The target is phosphoribosylformylglycinamidine synthase subunit PurS, from Actinomycetes.

Target sequence: MGKIVVEVMVKPEILDPQGKAIKGSLARLGIENFVDVRQGKRFTLDTAGDVTEADLEAARQAAQTLLSNPIIEDVVAVKAVTEDQA

Starting minibinder: GYSLEEKIELIQIVVYNSAMAKENDDKDLLKKIEKIAKSVKDEKLGKIIMYFAKNGGQEFLEEIKKESKDNREEAYELSRDKIEKLLKKLQ

Here is the predicted structure of the unmutated complex.
């Protein structure tokens, strides 16, 4: 069985409200040395057999159309992973 | 077309970014928000985004902050509800 990871982040030029909220919560805890926090989405897609190139292409298409909102987000990773990396 | 969830997410980002851009006098960010408004293929959604690009989202965010009493989860749900109502009422 195989696994594909898809990672999605708000575009770097757009302010991330969830990241800013987390930074504020960290400051409330006395943790103030982080200058920015950005939240992303990480999806794992399990395959029945070894990951094929067709699986990777399907994952890239899903990332652009279903797993992200391309107006405000970038797909920053689509990759087959080993068990240790998952 | 855009799903309801995509519209809500986009408007939440636009509200926050327009509020901060106005506060910081960030003309480049305001221009990006206007470009987003012109690029969407949904007339109502485009009008909502343009409204925030021109007026800023400060009042919307302050209303959410006050009504949610700074509770993050309550603020998220309240923001979502207000945006859904906005999407239904503006024609």
């Amino acid at each position: 069985m195989g696994k594909i990871v898809v990672e999605v982040m708000v575009k770097p030029e757009i302010l991330d409200p969830q990241g800013k909220a987390i930074k504020g919560s960290l400051a409330r805890l006395g943790i103030e040395n982080f200058v920015d926090v950005r939240q992303g989405k990480r999806f794992t897609l399990d395959t029945a057999g070894d990951v094929t190139e067709a699986d990777l292409e399907a994952a890239r298409q899903a990332a652009q159309t279903l797993l992200s909102n391309p107006i405000i987000e970038d797909v920053v990773a689509v990759k087959a992973v080993t068990e240790d990396q998952a | 077309g855009y799903s309801l969830e995509e519209k809500i997410e986009l408007i939440q980002i636009v509200v926050y970014n327009s509020a901060m851009a106005k506060e910081n006098d960030d003309k480049d960010l305001l221009k990006k928000i206007e470009k987003i408004a012109k690029s969407v293929k949904d007339e109502k959604l485009g009008k909502i985004i343009m409204y925030f690009a021109k007026n800023g989202g400060q009042e919307f965010l302050e209303e959410i902050k006050k009504e949610s009493k700074d509770n993050r989860e309550e603020a998220y749900e309240l923001s979502r509800d207000k945006i859904e109502k906005l999407l239904k009422k503006l024609q």

All structures and binding changes described here are computed predictions, not laboratory measurements.

## Step 1: Y16M

Next to the starting design, which is the first baseline, the Y16M variant is predicted to bind the target far worse. Y16, in binder helix 1, rests against target L15, P17 and K20. With methionine there, the binder cannot be placed reliably, which suggests that a thin, flexible chain is a poor substitute for the broad ring. Y16 stays.

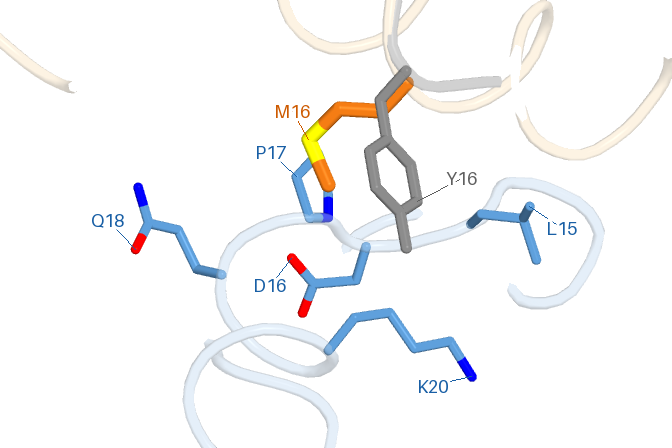
Y16M laid onto the baseline pose, with the old side chain gray, the new one orange and target L15, D16, P17, Q18 and K20 blue. Only one of the repeated predictions is pictured each time, with dashes for its possible hydrogen bonds; some don't hold up in repeat predictions, and the text doesn't count them.

## Step 2: E6H

The E6H variant is expected to bind about as strongly as the baseline. E6, in binder helix 1, only grazes target T65, S68 and N69, whereas histidine lies against target L66 and hydrogen-bonds to its backbone. Elsewhere, gains and losses may cancel: binder I13 picks up target V10 and I14, for instance, while binder Y16 leaves target K20. The mutation is not kept.

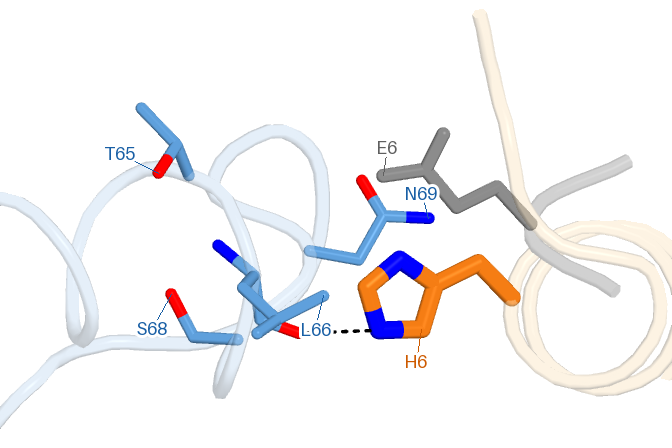
E6H beside target T65, L66, S68 and N69.

## Step 3: Y16V

With Y16V, predicted binding goes down sharply. The ring that covers target L15, P17 and K20 gives way to a short, branched side chain, and no dependable pose emerges. Valine and methionine are both hydrophobic, so this position probably needs something more, such as tyrosine's size and flat face. The baseline stands.

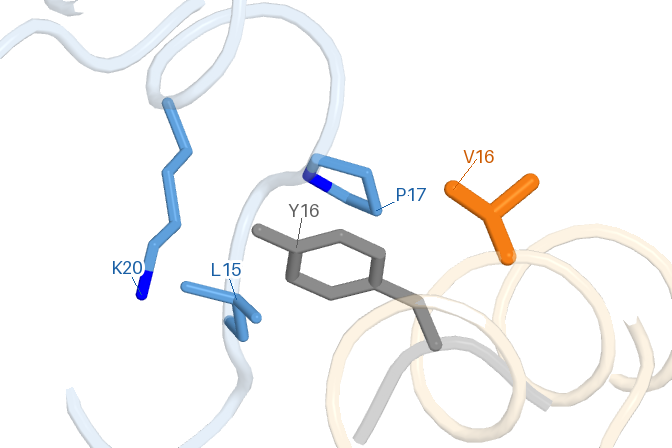
Y16V with target L15, P17 and K20.

## Step 4: L10I

L10I raises the predicted affinity greatly. Leucine at this site in binder helix 1 touches target I71, and isoleucine reaches target N69 as well. Nearby, binder E6 settles against N69, binder E9 hydrogen-bonds to it, and binder I13 gains target V10, although binder I36 loses I71. Moving the side-chain branch closer to the backbone seems to seat the helix better against this target loop. L10I joins the baseline.

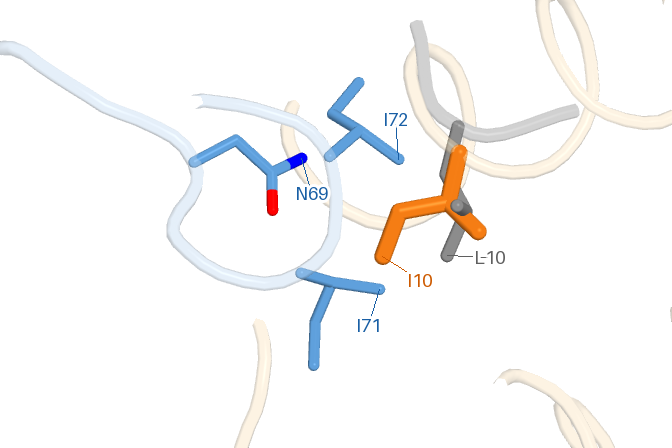
L10I beside target N69, I71 and I72.

## Step 5: I13M and N17F

With I13M and N17F introduced, the computed affinity falls steeply. In binder helix 1, I13 nestles among target V10, I14, P17 and I72, while N17 touches target L15 and hydrogen-bonds to its backbone. The variant has no trustworthy pose. Phenylalanine's side chain cannot make that bond and methionine changes the packing shape, but their effects cannot be separated here. Neither is kept.

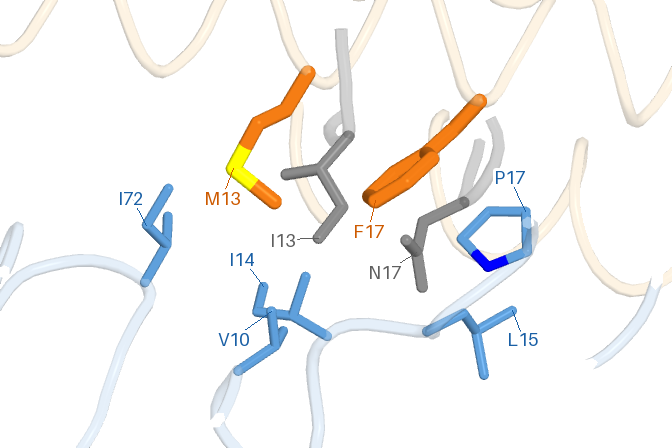
I13M and N17F with target V10, I14, L15, P17 and I72.

## Step 6: I13T

If the binder carries I13T, it is predicted to bind less strongly. Threonine retains target I72 but gives up V10, I14 and P17. It branches as isoleucine does, yet is shorter and bears a hydroxyl, so it probably fills this nonpolar patch less well. I13 stays.

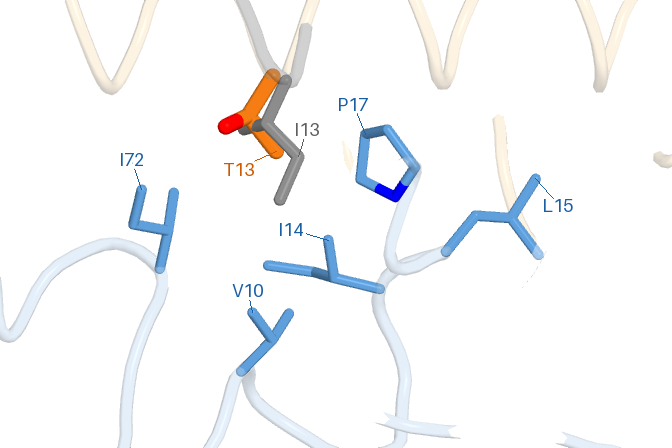
I13T among target V10, I14, L15, P17 and I72.

## Step 7: E6H and R72T

Next to the baseline, the variant with E6H and R72T is modelled to bind better. Like the glutamate it replaces, binder H6 touches target N69 and bonds to it through the main chain, but it adds a hydrogen bond to the backbone of target S68. In binder helix 4, R72 hydrogen-bonds to target Q18, whereas T72 has no lasting partner.

The S68 bond is a plausible source of the gain, but neither mutation is tested alone on this baseline, and E6H makes little difference in step 2. Both are carried forward.

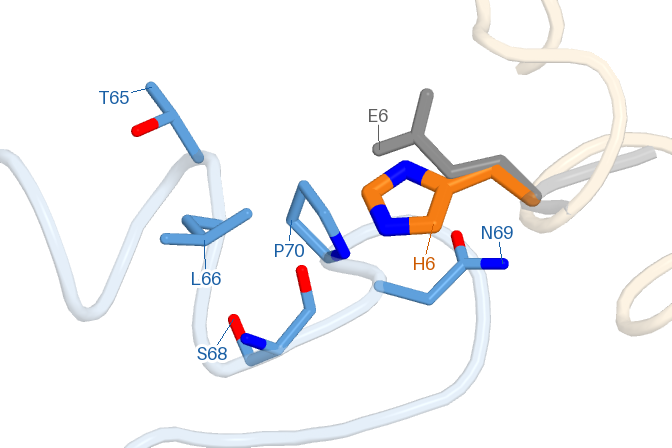
E6H with target T65, L66, S68, N69 and P70.

## Step 8: I33L

The I33L variant is predicted to bind more strongly than the baseline. I33, in binder helix 2, touches target I14, while leucine makes no consistent contact with the target. The contacts do not explain the gain, though leucine may sit more comfortably within the binder's own helices. I33L enters the baseline.

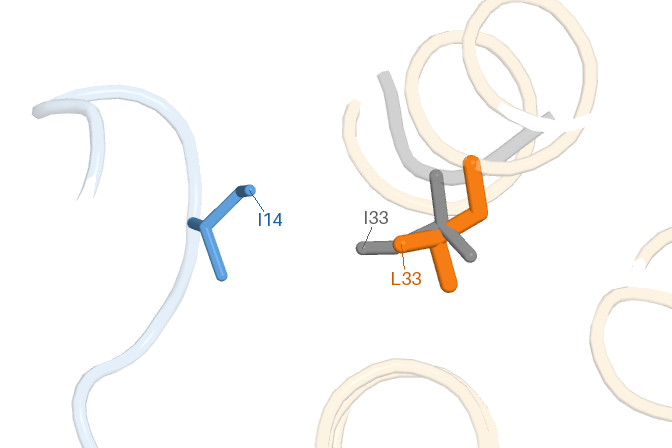
I33L near target I14.

## Step 9: H6Q

With H6Q, modelled binding drops a long way. Glutamine preserves the packing and main-chain bond with target N69 but loses the bond to the backbone of target S68. Farther off, binder Y16 replaces binder E73 against target K20, and binder Y76 reaches target Q18. Glutamine can also form hydrogen bonds, so histidine's advantage in this setting may be a rigid ring that holds its polar group toward S68. H6 stays.

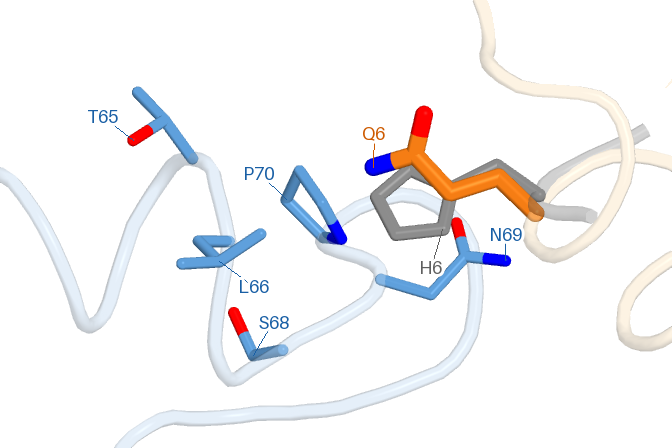
H6Q beside target T65, L66, S68, N69 and P70.

## Step 10: M20I

M20I lowers the predicted affinity greatly. M20, in binder helix 1, lies against target L15, whereas isoleucine only brushes L15 and K20. Binder I10, L29 and I36 also part from target I72, L15 and I14, respectively, while helix 4 gains contacts with target A21 and S25. Methionine's reach appears to help keep the hydrophobic surfaces together. The baseline is unchanged.

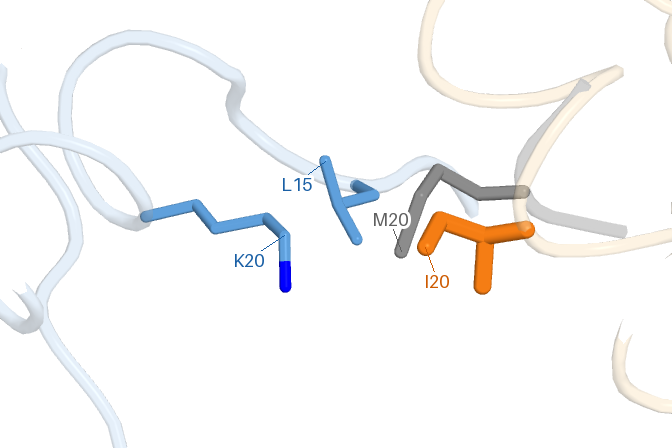
M20I with target L15 and K20.

## Step 11: H6Q and V40M

With H6Q and V40M introduced, the expected affinity falls sharply. Q6 again keeps target N69 and lacks the bond to S68. At position 40, in a binder loop, methionine touches target I71 as valine does, but binder I10 loses target I72 and binder I36 loses target I14. H6Q alone already costs a great deal, so V40M can only be said not to rescue it. Both are dropped.

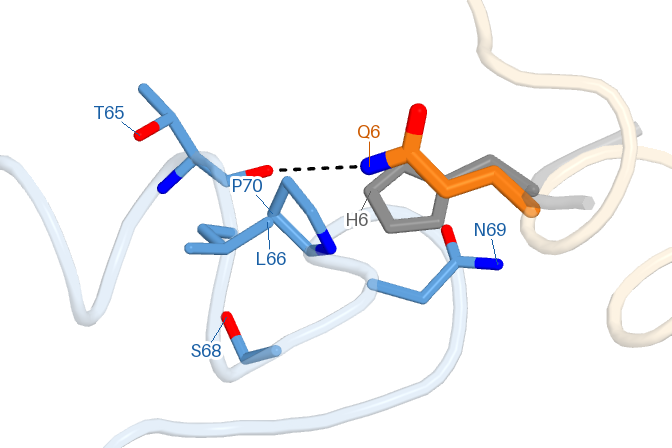
H6Q in the double variant, with target T65, L66, S68, N69 and P70.

## Step 12: Y2L and I10Y

If Y2L and I10Y are made together, the binder is predicted to bind far less strongly. Y2, in a binder loop, leans on target I71, but leucine finds no stable contact. Y10 keeps target N69 while losing I71 and I72.

The binder moves on the target, and its H6 loses S68 and N69. New contacts, including a salt bridge from binder K32 to target E13, do not compensate. Tyrosine may be too bulky for position 10, though Y2L could also contribute. Neither is kept.

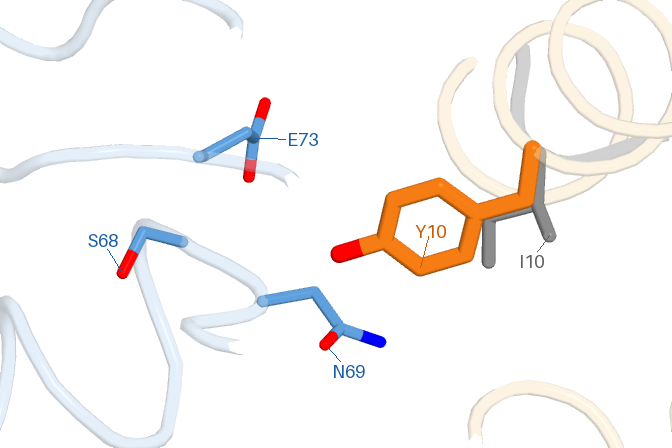
I10Y with target S68, N69 and E73, the baseline binder laid onto the new pose.

## Step 13: V40E and Y76W

Next to the baseline, the variant with V40E and Y76W is computed to bind far worse. Binder V40 rests on target I71, whereas glutamate merely skims N69. In binder helix 4, tryptophan extends the contact of Y76 with target P17 to Q18 and A21.

The pose changes: binder Y2 moves from target I71 to N69, and binder H6 trades its bonds with target S68 and N69 for one with K41. A charge beside nonpolar I71 is a possible cause, but it is not isolated. The baseline stands.

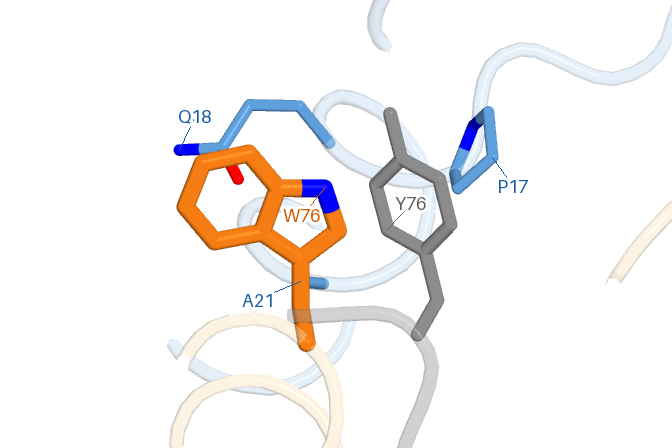
Y76W with target P17, Q18 and A21, the baseline binder laid onto the new pose.

## Step 14: M20Q

The M20Q variant is expected to bind more weakly than the baseline. Glutamine still reaches target L15, and the binder gains contacts with target P17 and A21. However, binder Y2 loses target I71, binder I10 loses target I72, and binder H6 loses its S68 bond. The penalty is milder than with isoleucine, perhaps because glutamine keeps methionine's length while lacking its nonpolar tip. M20 stays.

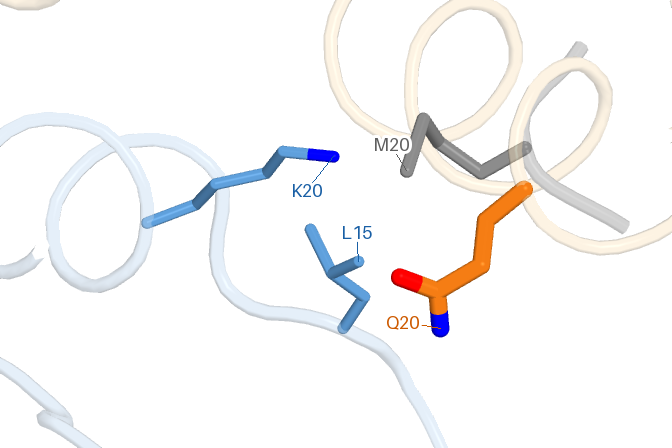
M20Q beside target L15 and K20.

## Step 15: E73Q and Y76W

With E73Q and Y76W, both in binder helix 4, predicted binding goes down. Binder E73 lies against target K20 and A21, while glutamine holds neither. W76 keeps target P17 and adds Q18. Removing a negative charge near the lysine may matter, but the larger ring could also be responsible, since Y76W is not tested alone. Neither is kept.

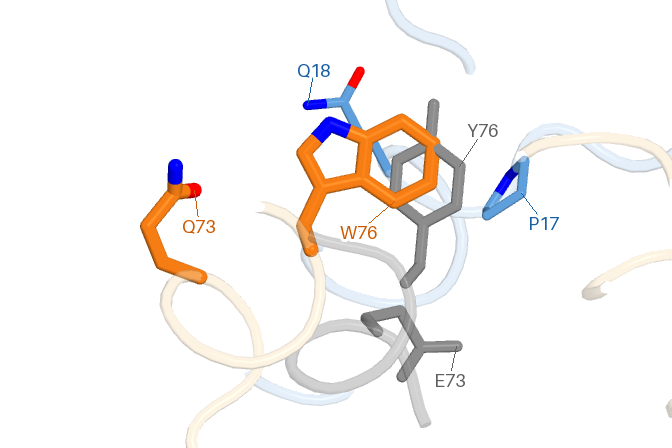
Y76W and E73Q with target P17 and Q18, the baseline binder laid onto the new pose.

## Step 16: I13M

I13M on its own lowers the modelled affinity. Methionine touches target V10, I14, P17 and I72 just as isoleucine does, yet binder I10 loses target I72 and binder I36 loses target I14. Isoleucine's compact shape probably lets its neighbours close in on the same patch. The larger loss in step 5 hints that N17F adds a penalty, although the baselines differ. I13 stays.

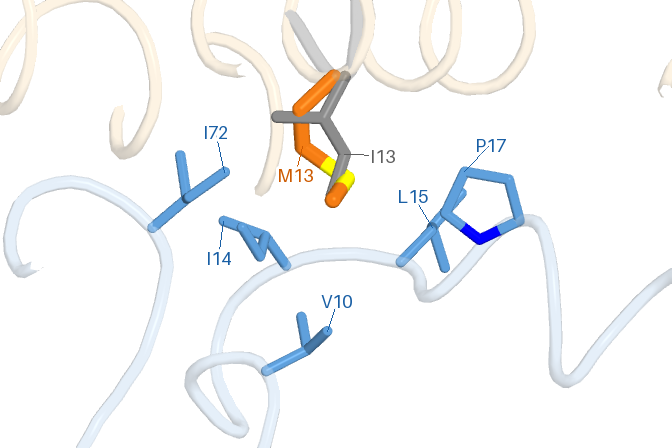
I13M among target V10, I14, L15, P17 and I72.

## What the predictions favor

The best design carries E6H, L10I, I33L and R72T, and is predicted to bind far better than the start.

Final sequence: GYSLEHKIEIIQIVVYNSAMAKENDDKDLLKKLEKIAKSVKDEKLGKIIMYFAKNGGQEFLEEIKKESKDNTEEAYELSRDKIEKLLKKLQ

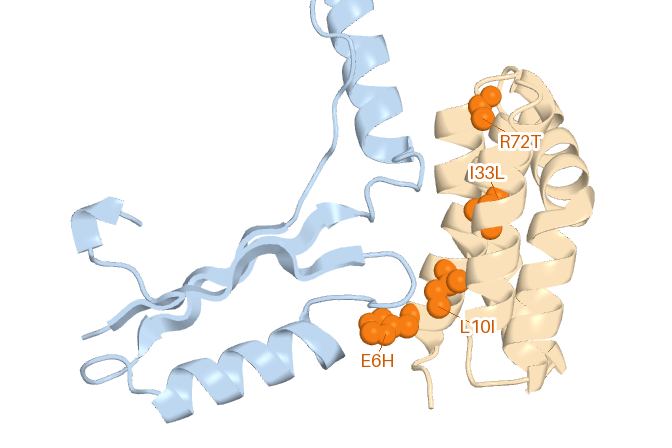
The final complex, with the target pale blue, the binder pale orange and the side chains changed by E6H, L10I, I33L and R72T as orange spheres.

The predictions favor a binder whose helix 1 carries the interface with closely fitted, mostly nonpolar side chains. They prefer isoleucine at position 10 against target N69, I71 and I72, and again at 13 among target V10, I14, P17 and I72. Tyrosine at 16 covers target L15 and P17, and the long methionine at 20 reaches L15.

Hydrogen bonds flank this packing: binder H6 to the target S68 backbone, binder E9 to target N69, and binder N17 to the target L15 backbone. Of these positions, only 6 is varied alone. Binder Y2 and V40 help cover target I71, and leucine is favored at binder position 33 despite making no regular contact.

The predictions argue against methionine or valine at binder position 16, threonine or methionine at 13, isoleucine or glutamine at 20, and glutamine at 6. Aromatic rings at 10 or 17, a negative charge at 40 and tryptophan at 76 are suspect only from paired mutations. Hydrophobicity alone appears insufficient for this target, since even an exchange between leucine and isoleucine can change predicted binding greatly.